# Side-Chain Changes in a Minibinder for an Azospira STAS Domain

The target is a STAS domain-containing protein from Azospira. Its binding site is a largely helical surface on which hydrophobic side chains lie among polar and charged ones.

Target sequence: MEMKTHSADGVMHLALQGEFTIYDAGIKDELLALCAGPRVEIDLSQVNEIDSVGVQLLLLVLRQAQMQQRSLRLVALHPAVNTMFELYDLHQTFGLDNNGELPS

The starting design is a minibinder of 66 residues with four helices.

Starting sequence: MDPYLEKLVESYIEALKDPEKAKRLKEEAEKNPIEHERYKMLVEAVATGDPEKLKKAREALLSGVN

The two are predicted to dock like this:
Amino acid sequence: MEMKTHSADGVMHLALQGEFTIYDAGIKDELLALCAGPRVEIDLSQVNEIDSVGVQLLLLVLRQAQMQQRSLRLVALHPAVNTMFELYDLHQTFGLDNNGELPS
Amino acid sequence: MDPYLEKLVESYIEALKDPEKAKRLKEEAEKNPIEHERYKMLVEAVATGDPEKLKKAREALLSGVN
């Protein structure tokens, strides 16, 4: 799994690519550090596989943001990620509609 | 226990009660031997109603990030 970052207009943009699974559990500290800023947007459109560990890591990032009263947004979900979010009933938890999109 | 992780466990259990979601969950779990074992443990715990098996299955599901 690859992580690409850039900052624009005070927003950290993090793009994940590949498979986000138990084999990526070792990236936890790096992921949390990259997402520690006041405004973070995560693009999951290139994540073609996710398991319960990937979901748990996303929940840890969300908890970190909420504990620090900071902004976290998931801006795009690959269909595989959206399917897992449907199975775990996570769309509302991340502020998404039932199609995995941010409400307008 | 973290409320988001407890919600994850509850959501998994509810998904197993829906035949269409249970089929999708099985298909996803079969891609990874560790997830497949967690799936089998949780299915057995739900089917038997054994509180000790449910406790072990919950711990296995959540162990990947702890």

All structures and binding outcomes described here are computed, and none is measured in the laboratory. Each variant is compared with the parent sequence, the best design up to that point. A change is carried forward only if it improves predicted binding.

## 1. L8K

The L8K variant is set against the parent sequence, and its predicted binding is far inferior. Leu8, in the binder's first helix, packs against target Val55, Gln56 and Tyr88. With lysine there, no reliable bound arrangement emerges, probably because a charge is costly to bury in this mostly nonpolar patch.

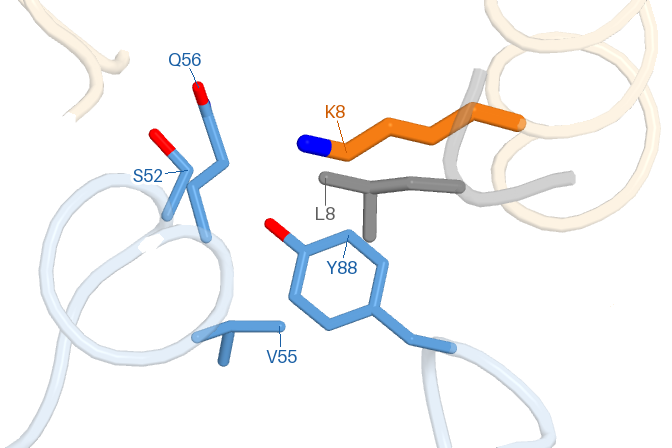
L8K laid onto the parent's pose near target Val55, Gln56 and Tyr88, with the old side chain gray, the new one orange and target residues blue. Each close-up shows one of several predicted models, with close polar atoms joined by dashes; the text counts only contacts that most of the models share.

## 2. K21M

As a result of K21M, predicted affinity decreases. Lys21, in the binder's second helix, rests against target Leu87, and the variant's placement on the target is uncertain. Methionine preserves a long, flexible chain, so the loss suggests that the positive charge also matters, perhaps because target Glu86 is nearby.

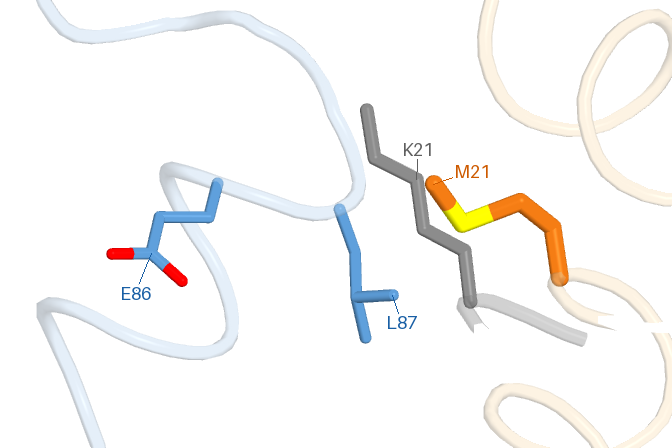
K21M beside target Glu86 and Leu87.

## 3. K21G

Following K21G, modelled affinity falls sharply relative to the parent sequence, and the complex is no longer well defined. Glycine removes both the charge and the carbon chain that touches target Leu87. Its flexibility may also destabilize the binder's helix.

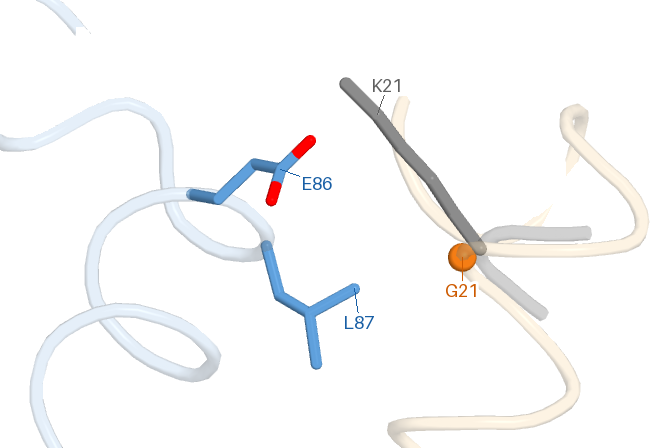
K21G laid onto the parent's pose near target Glu86 and Leu87.

## 4. V65G

As a variant of the parent sequence, V65G is predicted to be a weaker binder. Val65, in the binder's C-terminal loop, packs against target Gln56, Leu57 and Leu60. The variant has no dependable docking position, which suggests that this small hydrophobic side chain anchors the tail.

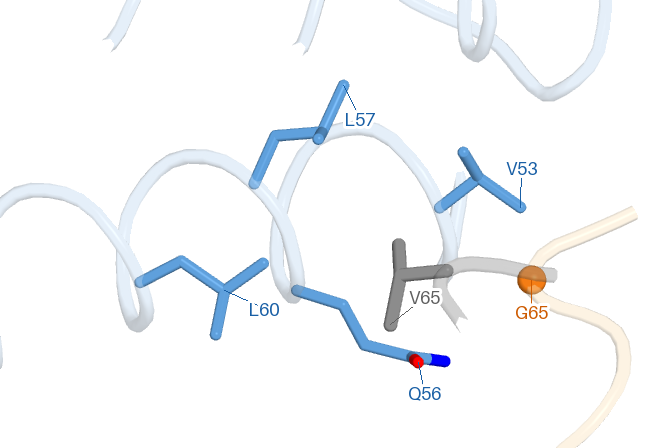
V65G laid onto the parent's pose near target Gln56, Leu57 and Leu60.

## 5. Y4W

In terms of predicted binding, Y4W is a step backward. Tyr4, in the binder's first helix, lies against target Leu59, Leu62, Arg63, Gln66 and Thr93, and hydrogen-bonds to Gln66. Tryptophan is bulkier and lacks the hydroxyl group. Either difference could matter, but the variant's complex is too uncertain to show which.

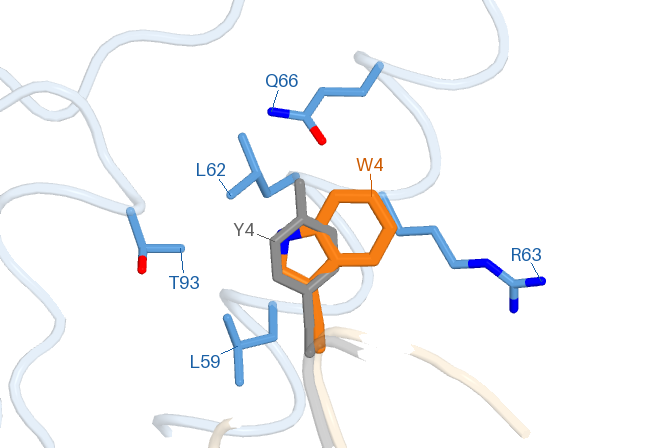
Y4W among target Leu59, Leu62, Arg63, Gln66 and Thr93.

## 6. E35W

When E35W is set against the parent sequence, its computed binding is inferior. Glu35, in the binder's third helix, hydrogen-bonds to target Ser52 and packs against target Asp51 despite their like charges. Tryptophan removes that repulsion, yet yields no convincing complex. A large ring probably suits this polar spot less well than glutamate does.

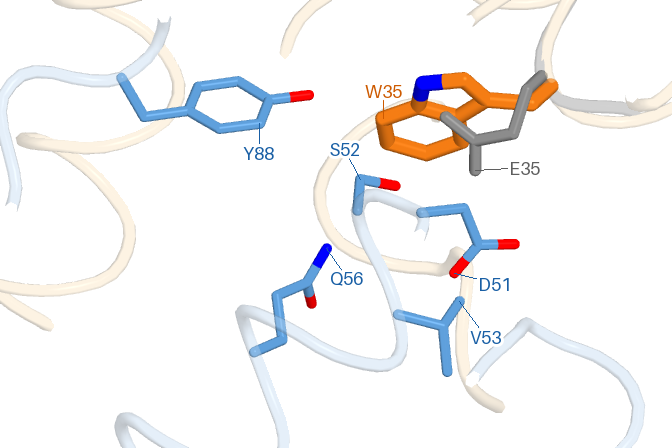
E35W laid onto the parent's pose near target Asp51, Ser52 and Val53.

## 7. I34E

As a result of I34E, affinity is expected to decrease. Ile34, in the binder's third helix, packs against Ile22 in a target loop. A carboxylate is a poor partner for that hydrocarbon side chain, which may explain why the variant cannot be placed with confidence.

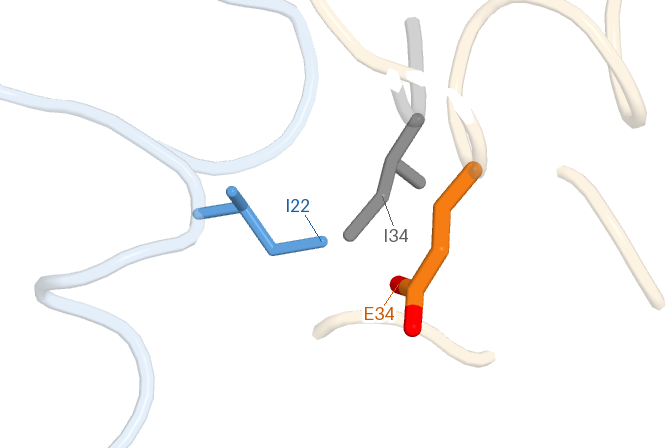
I34E beside target Ile22.

## 8. Y12R

Following Y12R, predicted affinity stays about level with that of the parent sequence. Arginine, in the binder's first helix, keeps tyrosine's packing against target Tyr88 and adds a hydrogen bond to target Ser52. Binder Leu5 gains contact with target Leu60, and binder Lys7 with target Asp89 and Leu90, while binder Glu35 stops packing against target Asp51. The rearrangement brings no clear advantage, and Tyr12 is retained.

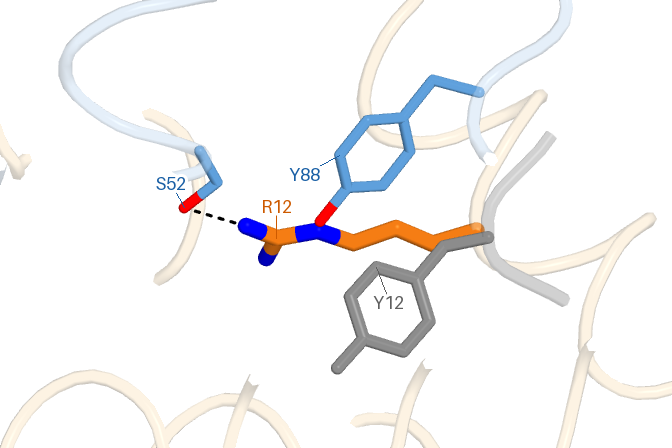
Y12R beside target Ser52 and Tyr88.

## 9. G64F

As a variant of the parent sequence, G64F is predicted to be a stronger binder. Gly64, in the binder's C-terminal loop, only grazes target Ala25 and Val53, whereas phenylalanine packs against both. Covering this nonpolar surface is the likely source of the gain. The variant becomes the parent sequence.

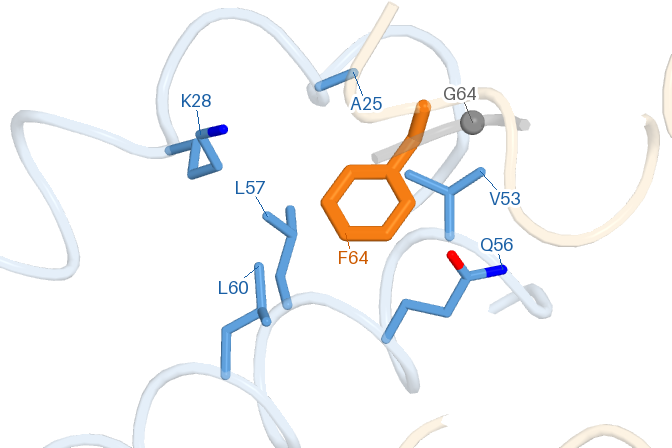
G64F near target Ala25, Lys28, Val53 and Leu57.

## 10. I34D

In terms of modelled binding, I34D is a setback. The binder's hydrophobic contact with target Ile22 gives way to a short acidic side chain, and the bound position becomes uncertain. Aspartate and glutamate both do poorly here, suggesting that the problem lies in polarity more than length.

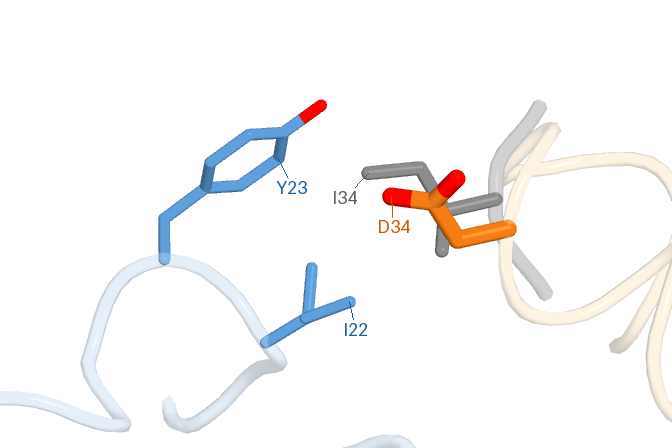
I34D beside target Ile22 and Tyr23.

## 11. K21Q

Set against the parent sequence, K21Q shows far inferior predicted binding, with no well-defined complex. Glutamine lacks the charge of binder Lys21 and offers less hydrocarbon to target Leu87. Its larger penalty compared with methionine suggests that the nonpolar stretch of lysine contributes.

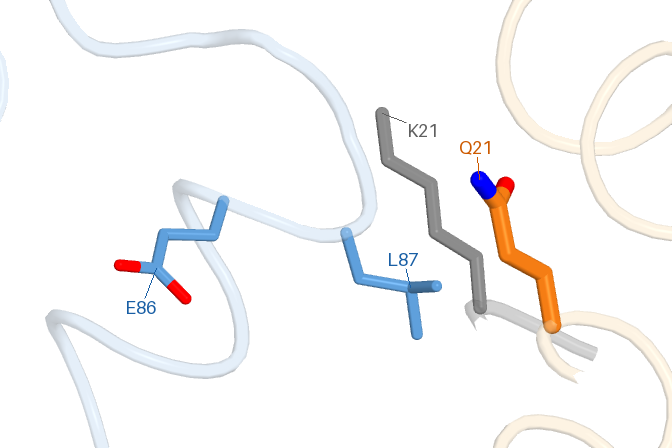
K21Q beside target Glu86 and Leu87.

## 12. L61V

As a result of L61V, computed affinity decreases. Position 61, in the binder's fourth helix, hydrogen-bonds to target Gln56 through its backbone, and this bond survives. However, the neighboring binder Leu62 no longer packs against Gln56. Valine branches close to the backbone and favors helices less than leucine, so it may shift this segment.

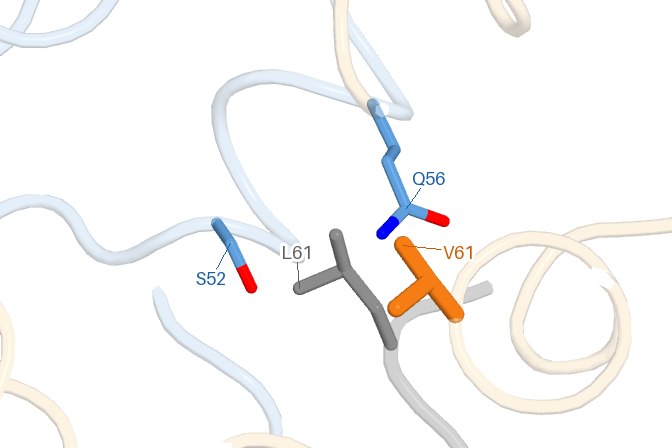
L61V near target Ser52 and Gln56.

## 13. K21L

Following K21L, predicted affinity decreases relative to the parent sequence. Leucine could in principle replace binder Lys21 against target Leu87, but no reliable complex forms in the model. As with methionine, the loss is smaller than for glycine or glutamine, so hydrocarbon appears to supply only part of what lysine provides.

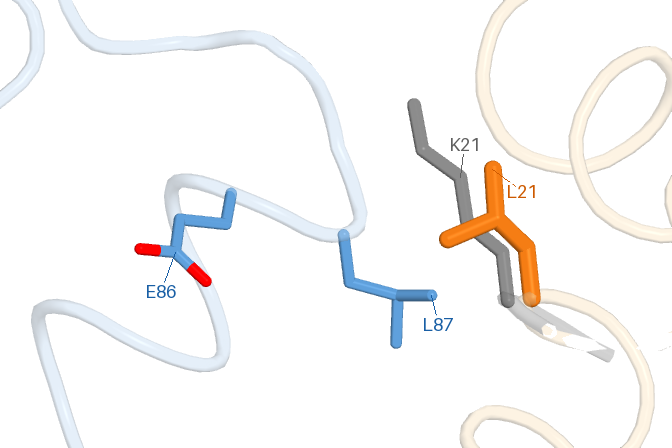
K21L beside target Glu86 and Leu87.

## 14. L42M

As a variant of the parent sequence, L42M is expected to bind more strongly. Neither leucine nor methionine at this position in the binder's third helix touches the target consistently, and binder Tyr4 loses its hydrogen bond to target Gln66. The contacts do not explain the gain, although altered packing within the binder is possible. The change is carried forward alongside G64F.

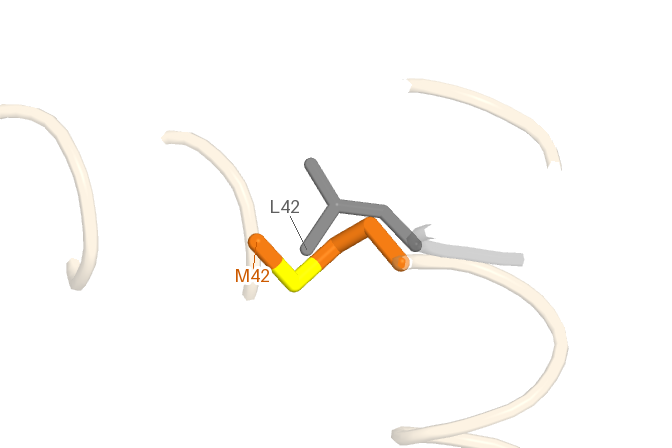
L42M, with no target residue close enough to be drawn.

## 15. E35D

In terms of predicted binding, E35D is a step backward from the parent sequence. The binder's shorter side chain loses the hydrogen bond to target Ser52 and the packing against target Asp51, yet its charge remains near Asp51. It apparently keeps glutamate's cost without the compensating contacts.

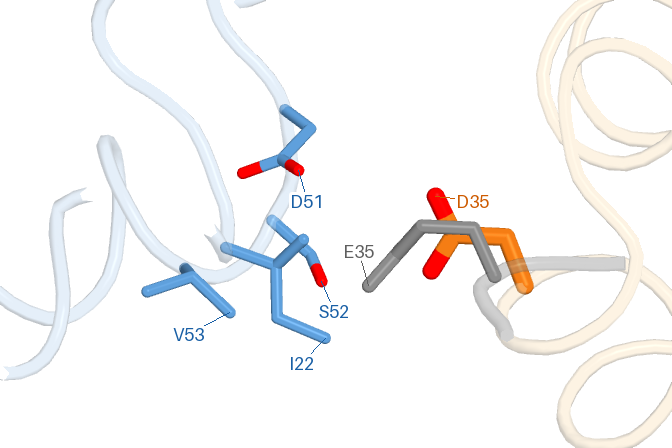
E35D near target Asp51 and Ser52.

## 16. L62A

The L62A variant is compared with the parent sequence, and its modelled binding is inferior. Leu62, in the binder's fourth helix, packs against target Gln56, which alanine scarcely reaches. Binder Leu25 also loses target Leu87 and Tyr88, and binder Val65 loses target Leu57. Binder Tyr4 regains its bond to target Gln66 and binder Arg24 meets target Leu87, but these seem not to offset the lost hydrophobic packing.

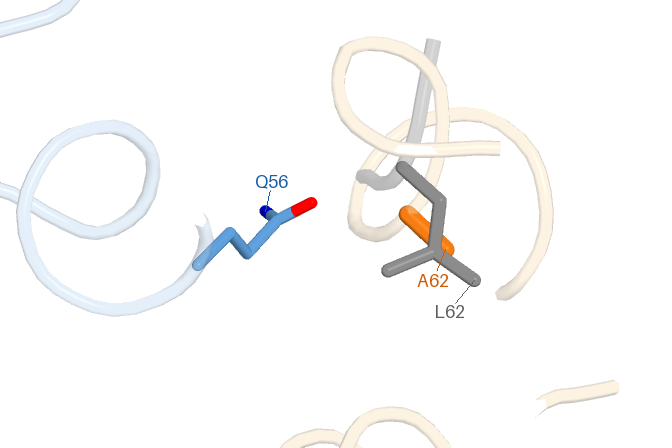
L62A beside target Gln56.

## 17. L8I

As a result of L8I, predicted affinity increases. In the current parent sequence, binder Leu8 packs against target Gln56 and Tyr88. Isoleucine keeps both and also reaches target Ser52 and Val55. Binder Tyr4 recovers its hydrogen bond to target Gln66 while losing contact with target Leu59. Since the two isomers have the same size, the gain probably reflects a better match in shape. The variant becomes the parent sequence.

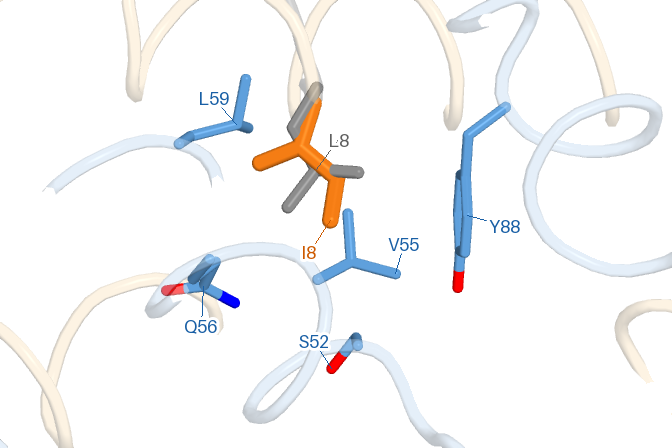
L8I among target Ser52, Val55, Gln56 and Tyr88.

## 18. I8W

Following I8W, computed affinity falls steeply relative to the parent sequence. Tryptophan still touches target Ser52, Gln56 and Tyr88, but exchanges Val55 for Leu59. Binder Tyr4 loses its hydrogen bond to target Gln66, and binder Lys7 loses its salt bridge and hydrogen bond to target Asp89. New contacts form from binder Tyr4, Leu5 and Arg24 to target Thr93, Leu59 and Thr83, respectively. The pattern suggests that the oversized ring displaces the binder's first helix.

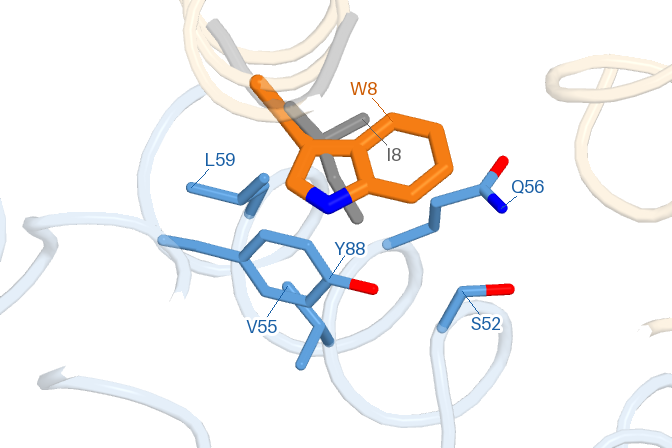
I8W among target Ser52, Val55, Gln56, Leu59 and Tyr88.

## 19. L62F

As a variant of the parent sequence, L62F is predicted to be a much weaker binder. Binder Leu62 now only brushes target Gln56, and phenylalanine comes no closer to packing there. Instead, binder Ile8 loses target Val55 and Gln56, and binder Leu5 loses target Leu60. Binder Tyr4 and Ile8 move against target Leu59, with Tyr4 also meeting target Thr93. The ring may disturb how the binder's helices fit together, and since alanine also does poorly, an intermediate size seems preferred.

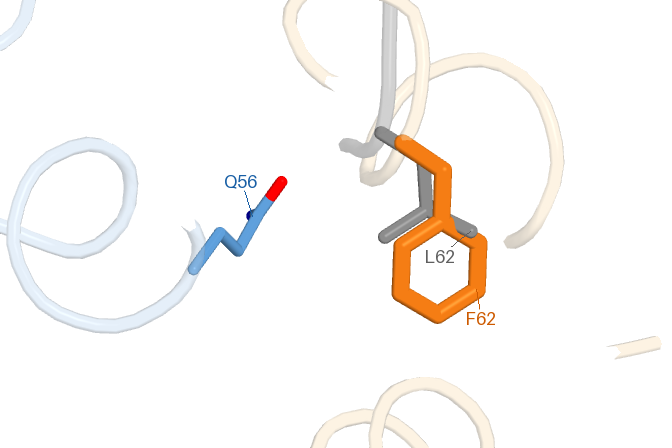
L62F beside target Gln56.

## The resulting design

The best design is L8I/L42M/G64F. Its predicted binding is far better than that of the starting design, and its interface is modelled with confidence. In this complex, binder Phe64 packs against target Ile22 instead of Ala25 and Val53, so its exact seat is less certain than its computed benefit.

Final sequence: MDPYLEKIVESYIEALKDPEKAKRLKEEAEKNPIEHERYKMMVEAVATGDPEKLKKAREALLSFVN

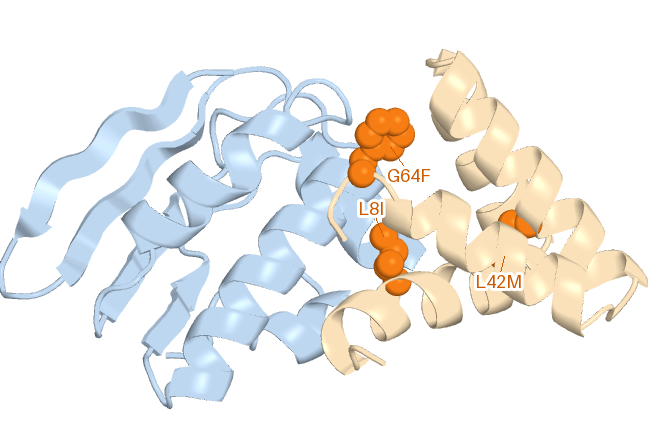
The final complex, with the target pale blue, the binder pale orange and the side chains changed by L8I/L42M/G64F as orange spheres.

## What this target asks of a binder

The predictions favor a medium-sized, branched hydrophobic residue at binder position 8, facing target Val55, Gln56 and Tyr88. Isoleucine does best of those tried, while lysine and tryptophan carry large penalties. Along the same helix, tyrosine is preferred to tryptophan at position 4, Lys7 pairs with target Asp89, and position 12 accepts tyrosine or arginine against target Tyr88.

Elsewhere on the binder, the predictions favor lysine at 21 against target Leu87, isoleucine at 34 against target Ile22, and glutamate at 35, long enough to reach target Ser52. In the tail, phenylalanine at 64 and valine at 65 cover nonpolar target surface. Methionine at 42 and leucines at 61 and 62 are also favored, possibly for their effects on the binder's own shape.

The changes to avoid, on this computed evidence, are those that put a charge at binder position 8 or an acid at 34, force a larger ring into 4, 8, 35 or 62, or trim a side chain that already reaches the target.